The target was the PAH domain of the Saccharomyces cerevisiae transcriptional regulatory protein SIN3.

Target sequence: VDVEFSQAISYVNKIKTRFADQPDIYKHFLEILQTYQREQKPINEVYAQVTHLFQNAPDLLEDFKKFLPDS

Starting nanobody, numbered sequentially: QVQLQESGGGLVQPGGSLRLSCAASGFTFSSYGMSWVRQAPGEGREWVSYISKRGGSPYYADSVKGRFTIARDNVKNTLYLLMDSLKSDDTAVYYCARSLLGGLSLLLGNIFDVWGQGTQVTVSS

The predicted pose of the binder on its target:
């Protein structure tokens, strides 16, 4: 099993668990990604929206950064 | 400029085979996972296959599993899709796409920041 895929599964489960009492946050995360694809938004706008969504969960934001390409 | 350029499409009979290529330039190809995505006339884009940046773990949509093979050559900066046992349902424009979010893009789908212009594949008797 590819490490990239295992890390993605773990990350999504971490989000779901963190916001089990606030499921609209997980739904909003998915909507940010869906809107990016549908509307062809620049990645810096996606990153800004994810940063705002997880402003009270900096570990989830740090984990999200691990999926971005190295610059 | 970051660029992806597909080639190798064409007209083929059902049961036939075709090999698509995607030439990458303007970025470090080996740092990114890559996908093939297709779009049939009048439909949305459908993810087809993904390969990790090192090439060790290919993944496929159920509709093509067992018939298509994705591969990459990180020396030549080229992505490939070998399509066997083609069916009329495989008729589409095939796009090469650069995965932005690695395995997360694979899991959640459709997170690509660079696209090629596409190559037409037509499967017709």
């Amino acid at each position: 099993v590819d490490v990239e895929f295992s890390q993605a599964i773990s990350y999504v489960n971490k989000i779901k668990t963190r916001f089990a009492d606030q499921p609209d946050i997980y739904k909003h995360f998915l909507e940010i990604l869906q809107t990016y694809q549908r509307e062809q938004k620049p990645i810096n706008e996606v990153y800004a929206q994810v940063t705002h969504l997880f402003q009270n969960a900096p570990d989830l934001l740090e984990d999200f950064k691990k999926f971005l390409p190295d610059s | 400029q970051v660029q992806l350029q597909e080639s190798g499409g064409g007209l083929v009979q059902p049961g036939g085979s075709l090999r698509l290529s995607c030439a990458a330039s303007g970025f470090t190809f080996s740092s990114y996972g890559m996908s093939w995505v297709r779009q049939a006339p009048g439909e949305g884009r459908e993810w087809v296959s993904y390969i990790s940046k090192r090439g060790g773990s290919p993944y496929y949509a159920d509709s093509v599993k067992g018939r298509f093979t994705i591969a990459r050559d990180n020396v030549k900066n080229t992505l490939y899709l070998l399509m066997d046992s083609l069916k009329s349902d495989d008729t589409a424009v095939y796009y090469c796409a650069r995965s932005l979010l690695g395995g997360l893009s694979l899991l959640l789908g459709n997170i690509f920041d660079v696209w090629g212009q596409g190559t037409q594949v037509t499967v017709s008797s």

All structures and binding effects were predicted computationally rather than measured.

## Variant 1

The starting nanobody, the first reference, received three CDR3 mutations: L to Y at position 101, G to R at 103 and L to I at 107. On the target, L101 had contacted F64, F67 and L68, G103 had grazed E4, F5 and A8, and L107 had covered F5, A8, I9 and V12. Predicted affinity decreased. No reliable binding geometry emerged to explain why.

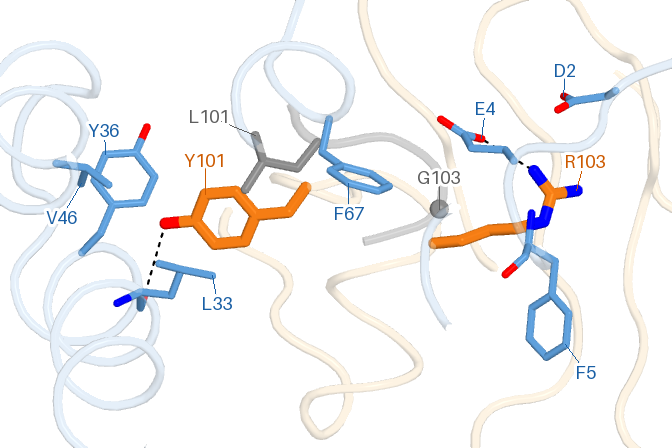
Mutations L to Y at 101 and G to R at 103 (old side chains gray, new orange), with target E4, F5, L33 and F67 (blue). Throughout, dashed lines are the polar contacts of just the one model drawn; some don't hold up in repeat predictions, and the text doesn't count them.

## Variant 2

L to F at position 100 was paired with G to L at 103. The original leucine had rested against target I43 and P69. The calculation disfavored the pair, and the modelled complex was too uncertain to interpret.

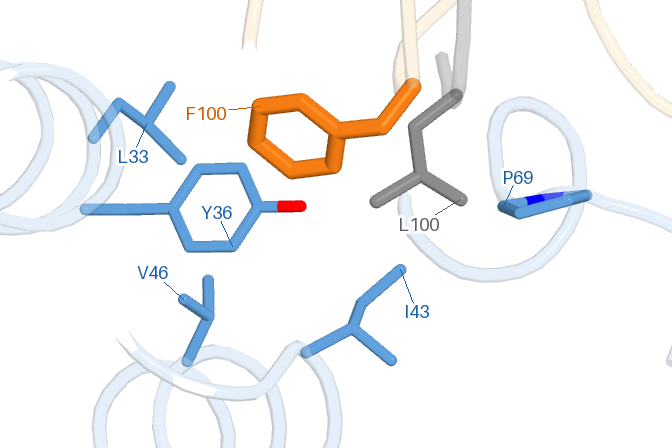
L to F at 100, with target L33, Y36, I43 and P69.

## Variant 3

G to I at position 103 accompanied N to G at 110 and I to L at 111. Binder N110 and I111 had made backbone hydrogen bonds to target Q37, and I111 also touched target L33. Predicted affinity was essentially unchanged, so the reference stayed. The new side chains could not be placed reliably.

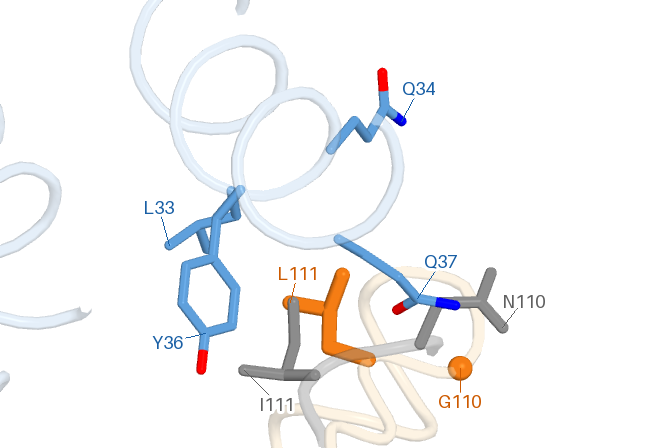
I to L at 111 and N to G at 110, with target L33 and Q37.

## Variant 4

This variant combined L to F at position 100, G to M at 103, L to I at 107 and I to L at 111. The old residues had faced target I43 and P69, the helix bearing F5 and A8, and L33 and Q37. Predicted affinity increased greatly, and this became the reference.

F100 now met target L33, Y36 and I43. M103 and I107 shared target F5 and A8, I107 also reached I9, and L111 lay against target L33 and Q37. Binder K53 gained a salt bridge to target D70, and binder D113 a hydrogen bond to target Y36. Fuller hydrophobic packing against the helices probably helped, although no mutation could be credited alone.

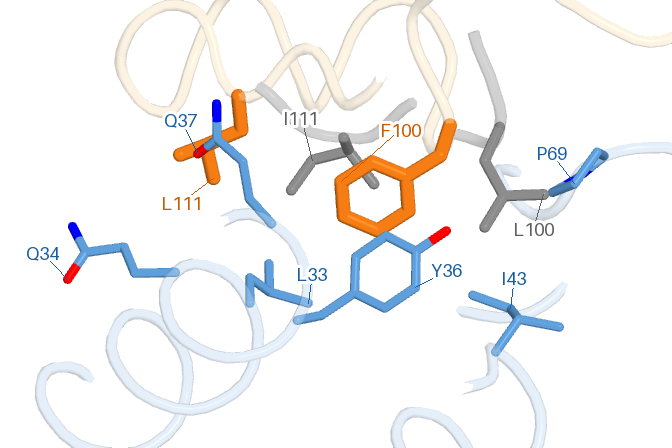
L to F at 100 and I to L at 111, with target L33, Y36, Q37 and I43.

## Variant 5

The mutations were Y to M at position 59, N to T at 110 and L to S at 111. Y59 had touched target F5, N110 had skimmed target Q37, and L111 had contacted both L33 and Q37. Predicted affinity fell. M59 kept its contact and T110 hydrogen-bonded to the target L33 backbone, but S111 offered only a backbone bond to Q37. Polar contacts apparently did not replace leucine's packing.

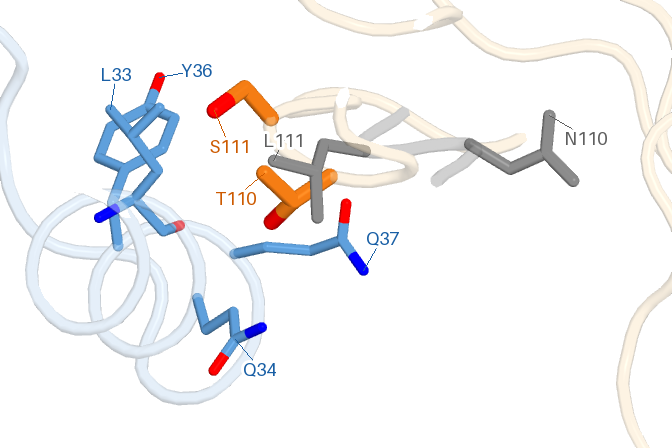
L to S at 111 and N to T at 110, with target L33, Q34 and Q37.

## Variant 6

Two reversions, F to L at position 100 and M to G at 103, joined L to T at 111. F100 and L111 had shared target L33, while M103 covered target F5 and A8. The calculation strongly disfavored this set. Neither L100 nor T111 reached L33, and G103 made only a backbone hydrogen bond to target E4, suggesting that lost nonpolar contact was costly.

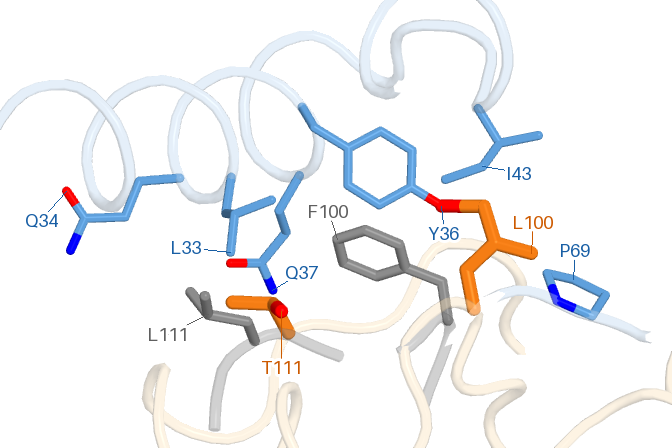
F to L at 100 and L to T at 111, with target L33, Q37 and P69.

## Variant 7

R to L at position 54 and Y to F at 59 came with F to W at 100 and L to W at 101. R54 had lacked a stable partner, Y59 touched target F5, and F100 and L101 spanned target L33, Y36, I43, F64, F67 and L68. Predicted affinity decreased sharply. W101 contacted a broad patch but lost F67, while W100 exchanged L33 for target P69. The larger rings may have disturbed the fit.

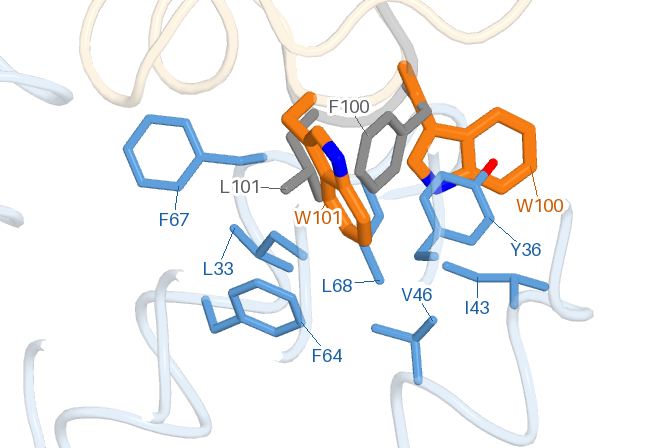
L to W at 101 and F to W at 100, with target L33, Y36, I43 and F67.

## Variant 8

S to G at position 52 and P to I at 58 altered residues without persistent target contacts, while F to Y at 112 altered one whose backbone bonded to target Q37. The combination was disfavored by the calculation. Y112 kept that bond and the G52 backbone bonded to target D2. However, binder M103 lost target A8 and binder D113 lost target Y36, which perhaps outweighed the gains.

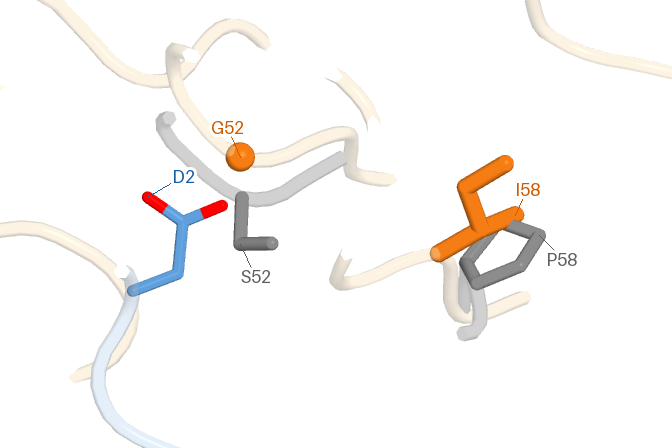
S to G at 52 and P to I at 58, with target D2.

## Variant 9

Next came G to S at position 102, I to L at 107 and L to V at 108. On the target, G102 had brushed F67, I107 had contacted F5, A8 and I9, and L108 had met L30. A large decrease in predicted affinity followed. S102 bonded to the F67 backbone and V108 retained L30, but L107 traded F5 for V12. Binder F100, L101 and M103 also lost contacts, suggesting that these modest substitutions shifted the loop.

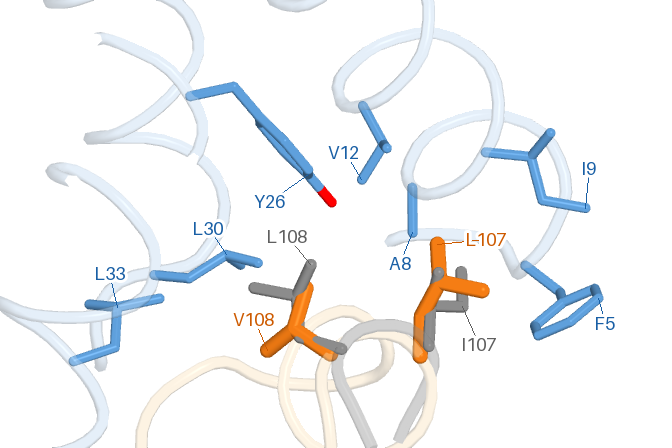
I to L at 107 and L to V at 108, with target F5, I9, V12 and L30.

## Variant 10

This variant carried R to Y at position 54, F to M at 100, I to M at 107 and L to Q at 111. The old contacts included target L33 for F100 and L111, and target F5 for I107. It was heavily disfavored by the calculation. Q111 preserved leucine's partners and Y54 found none, but M100 lost L33 and M107 lost F5. Flexible methionine may have fitted these sites less snugly.

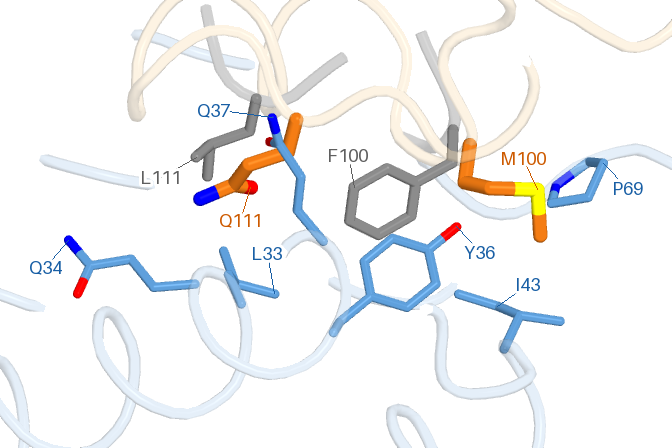
F to M at 100 and L to Q at 111, with target L33, Y36, Q37 and I43.

## Variant 11

Three residues lacking stable target contacts were mutated: S to G at position 52, G to R at 56 and S to L at 99. Predicted affinity increased slightly, making this the reference. G52 only grazed target E4, R56 and L99 remained unengaged, and binder L108 gained target F29. These contacts did not clearly explain the gain.

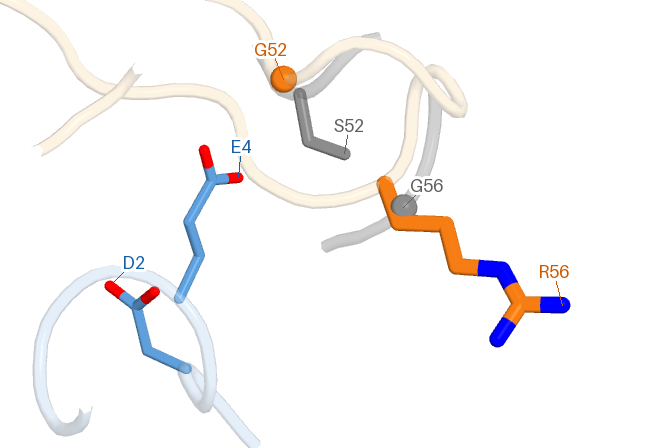
S to G at 52 and G to R at 56, with target D2 and E4.

## Variant 12

S to R at position 31 accompanied I to F at 107 and L to W at 108. S31 had touched target D70, I107 target F5, A8 and I9, and L108 target F29 and L30. Predicted affinity dropped steeply. No dependable structure resulted, so crowding by the aromatic rings remained a conjecture.

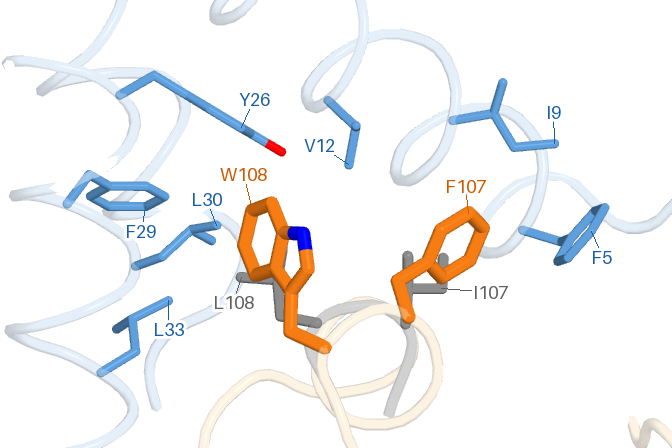
L to W at 108 and I to F at 107, with target F5, I9, F29 and L30.

## Variant 13

S to F at position 31 and G to R at 52 replaced small residues beside target D70 and E4, respectively. The calculation disfavored them. F31 added target P69, and R52 formed salt bridges with target D2 and E4. Yet binder K53 lost its bridge to D70, and binder Y50 and Y59 lost packing against target E4 and F5, possibly a poor exchange.

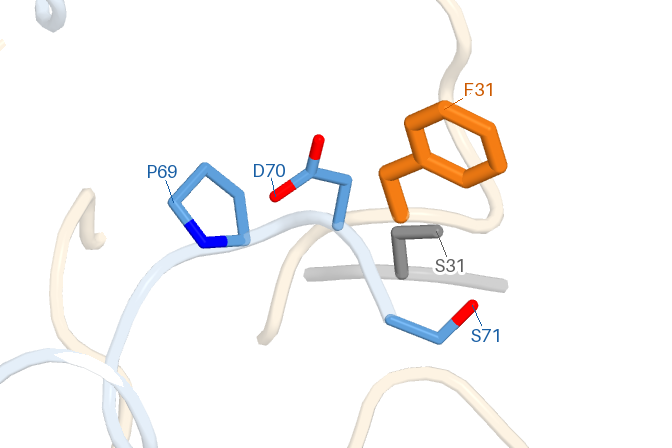
S to F at 31, with target P69, D70 and S71.

## Variant 14

N to G at position 110 was combined with F to Y at 112. N110 had no lasting contact, whereas the F112 backbone bonded to target Q37. Predicted affinity increased, and the variant became the reference. Both new residues touched Q37 only lightly, leaving the gain unexplained by contacts. Glycine may have eased the loop's conformation, but neither mutation was tested alone.

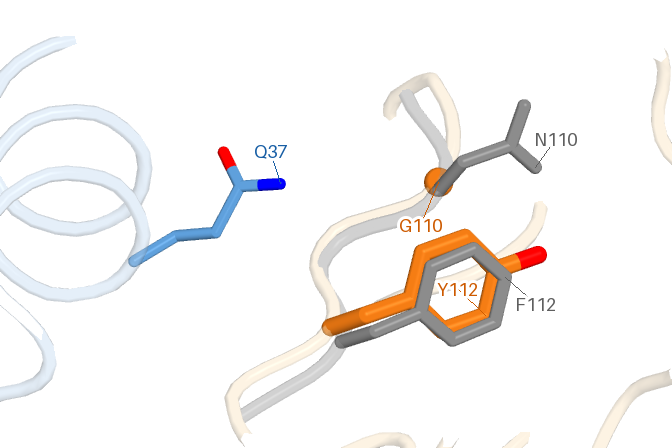
F to Y at 112 and N to G at 110, with target Q37.

## Variant 15

S to R at position 31 joined F to Y at 100 and I to D at 107. S31 had contacted target D70, F100 target L33 and I43, and I107 target F5, A8, I9 and V12. The calculation strongly disfavored the result. The geometry was uncertain, although burying aspartate's charge against a nonpolar patch was a plausible penalty.

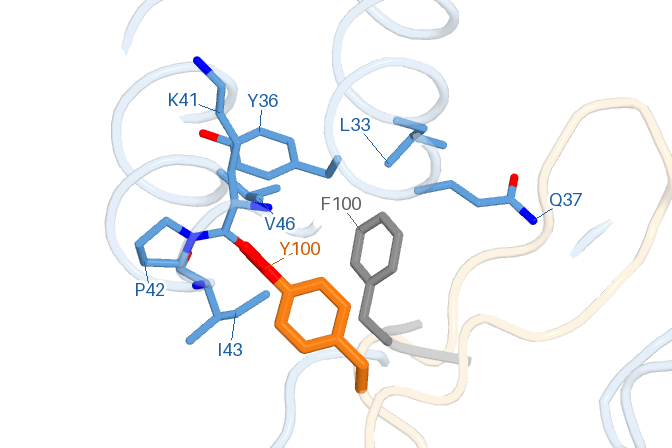
F to Y at 100, with target L33, Y36 and I43.

## Variant 16

The mutations were Y to F at position 32, S to H at 57, F to E at 100 and D to T at 113. Y32 had contacted target P69, and F100 target L33 and I43, while S57 and D113 skimmed target D2 and Q40, respectively. Predicted affinity decreased greatly. F32 kept P69, and H57, E100 and T113 hydrogen-bonded to target D2, Y36 and Q40, respectively. These bonds probably could not offset the lost phenylalanine packing.

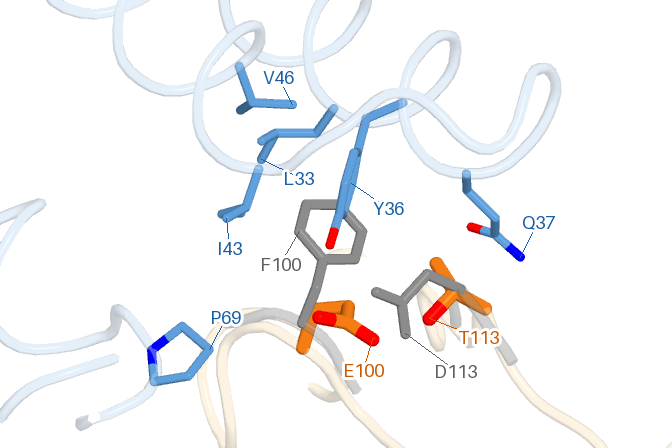
F to E at 100 and D to T at 113, with target L33, Y36, Q37 and I43.

## The resulting design

Variant 14 was best overall, with predicted affinity far above the start and a moderately confident modelled interface. It accumulated the mutations of variants 4, 11 and 14.

Final sequence: QVQLQESGGGLVQPGGSLRLSCAASGFTFSSYGMSWVRQAPGEGREWVSYIGKRGRSPYYADSVKGRFTIARDNVKNTLYLLMDSLKSDDTAVYYCARLFLGMLSLILGGLYDVWGQGTQVTVSS

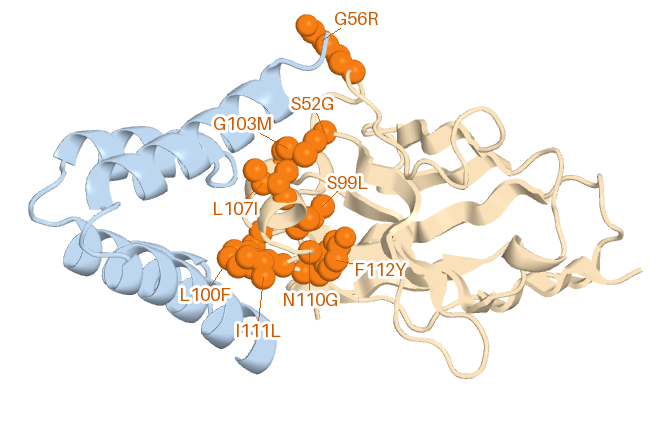
The final complex, with the target pale blue, the binder pale orange and side chains differing from the start as orange spheres.

The predictions favored a hydrophobic CDR3 fitted against the target's helices. Aromatic F100 met target L33 and I43, and flexible M103 and branched I107 covered the helix bearing target F5 and A8. Leucines supplied the rest: 101 against target L33, F64, F67 and L68, 104 against Y11 and F67, 108 against L30, and 111 against L33 and Q37. Around this core, binder Y50 hydrogen-bonded to target E4, and binder K53 paired with target D70.

The calculation disfavored combinations placing charge at binder positions 100 or 107, tryptophan at 100, 101 or 108, or polar residues at 111. Because mutations always came in groups, these preferences remained inferences, but the predictions generally favored preserving hydrophobic fit over adding hydrogen bonds or salt bridges at its expense.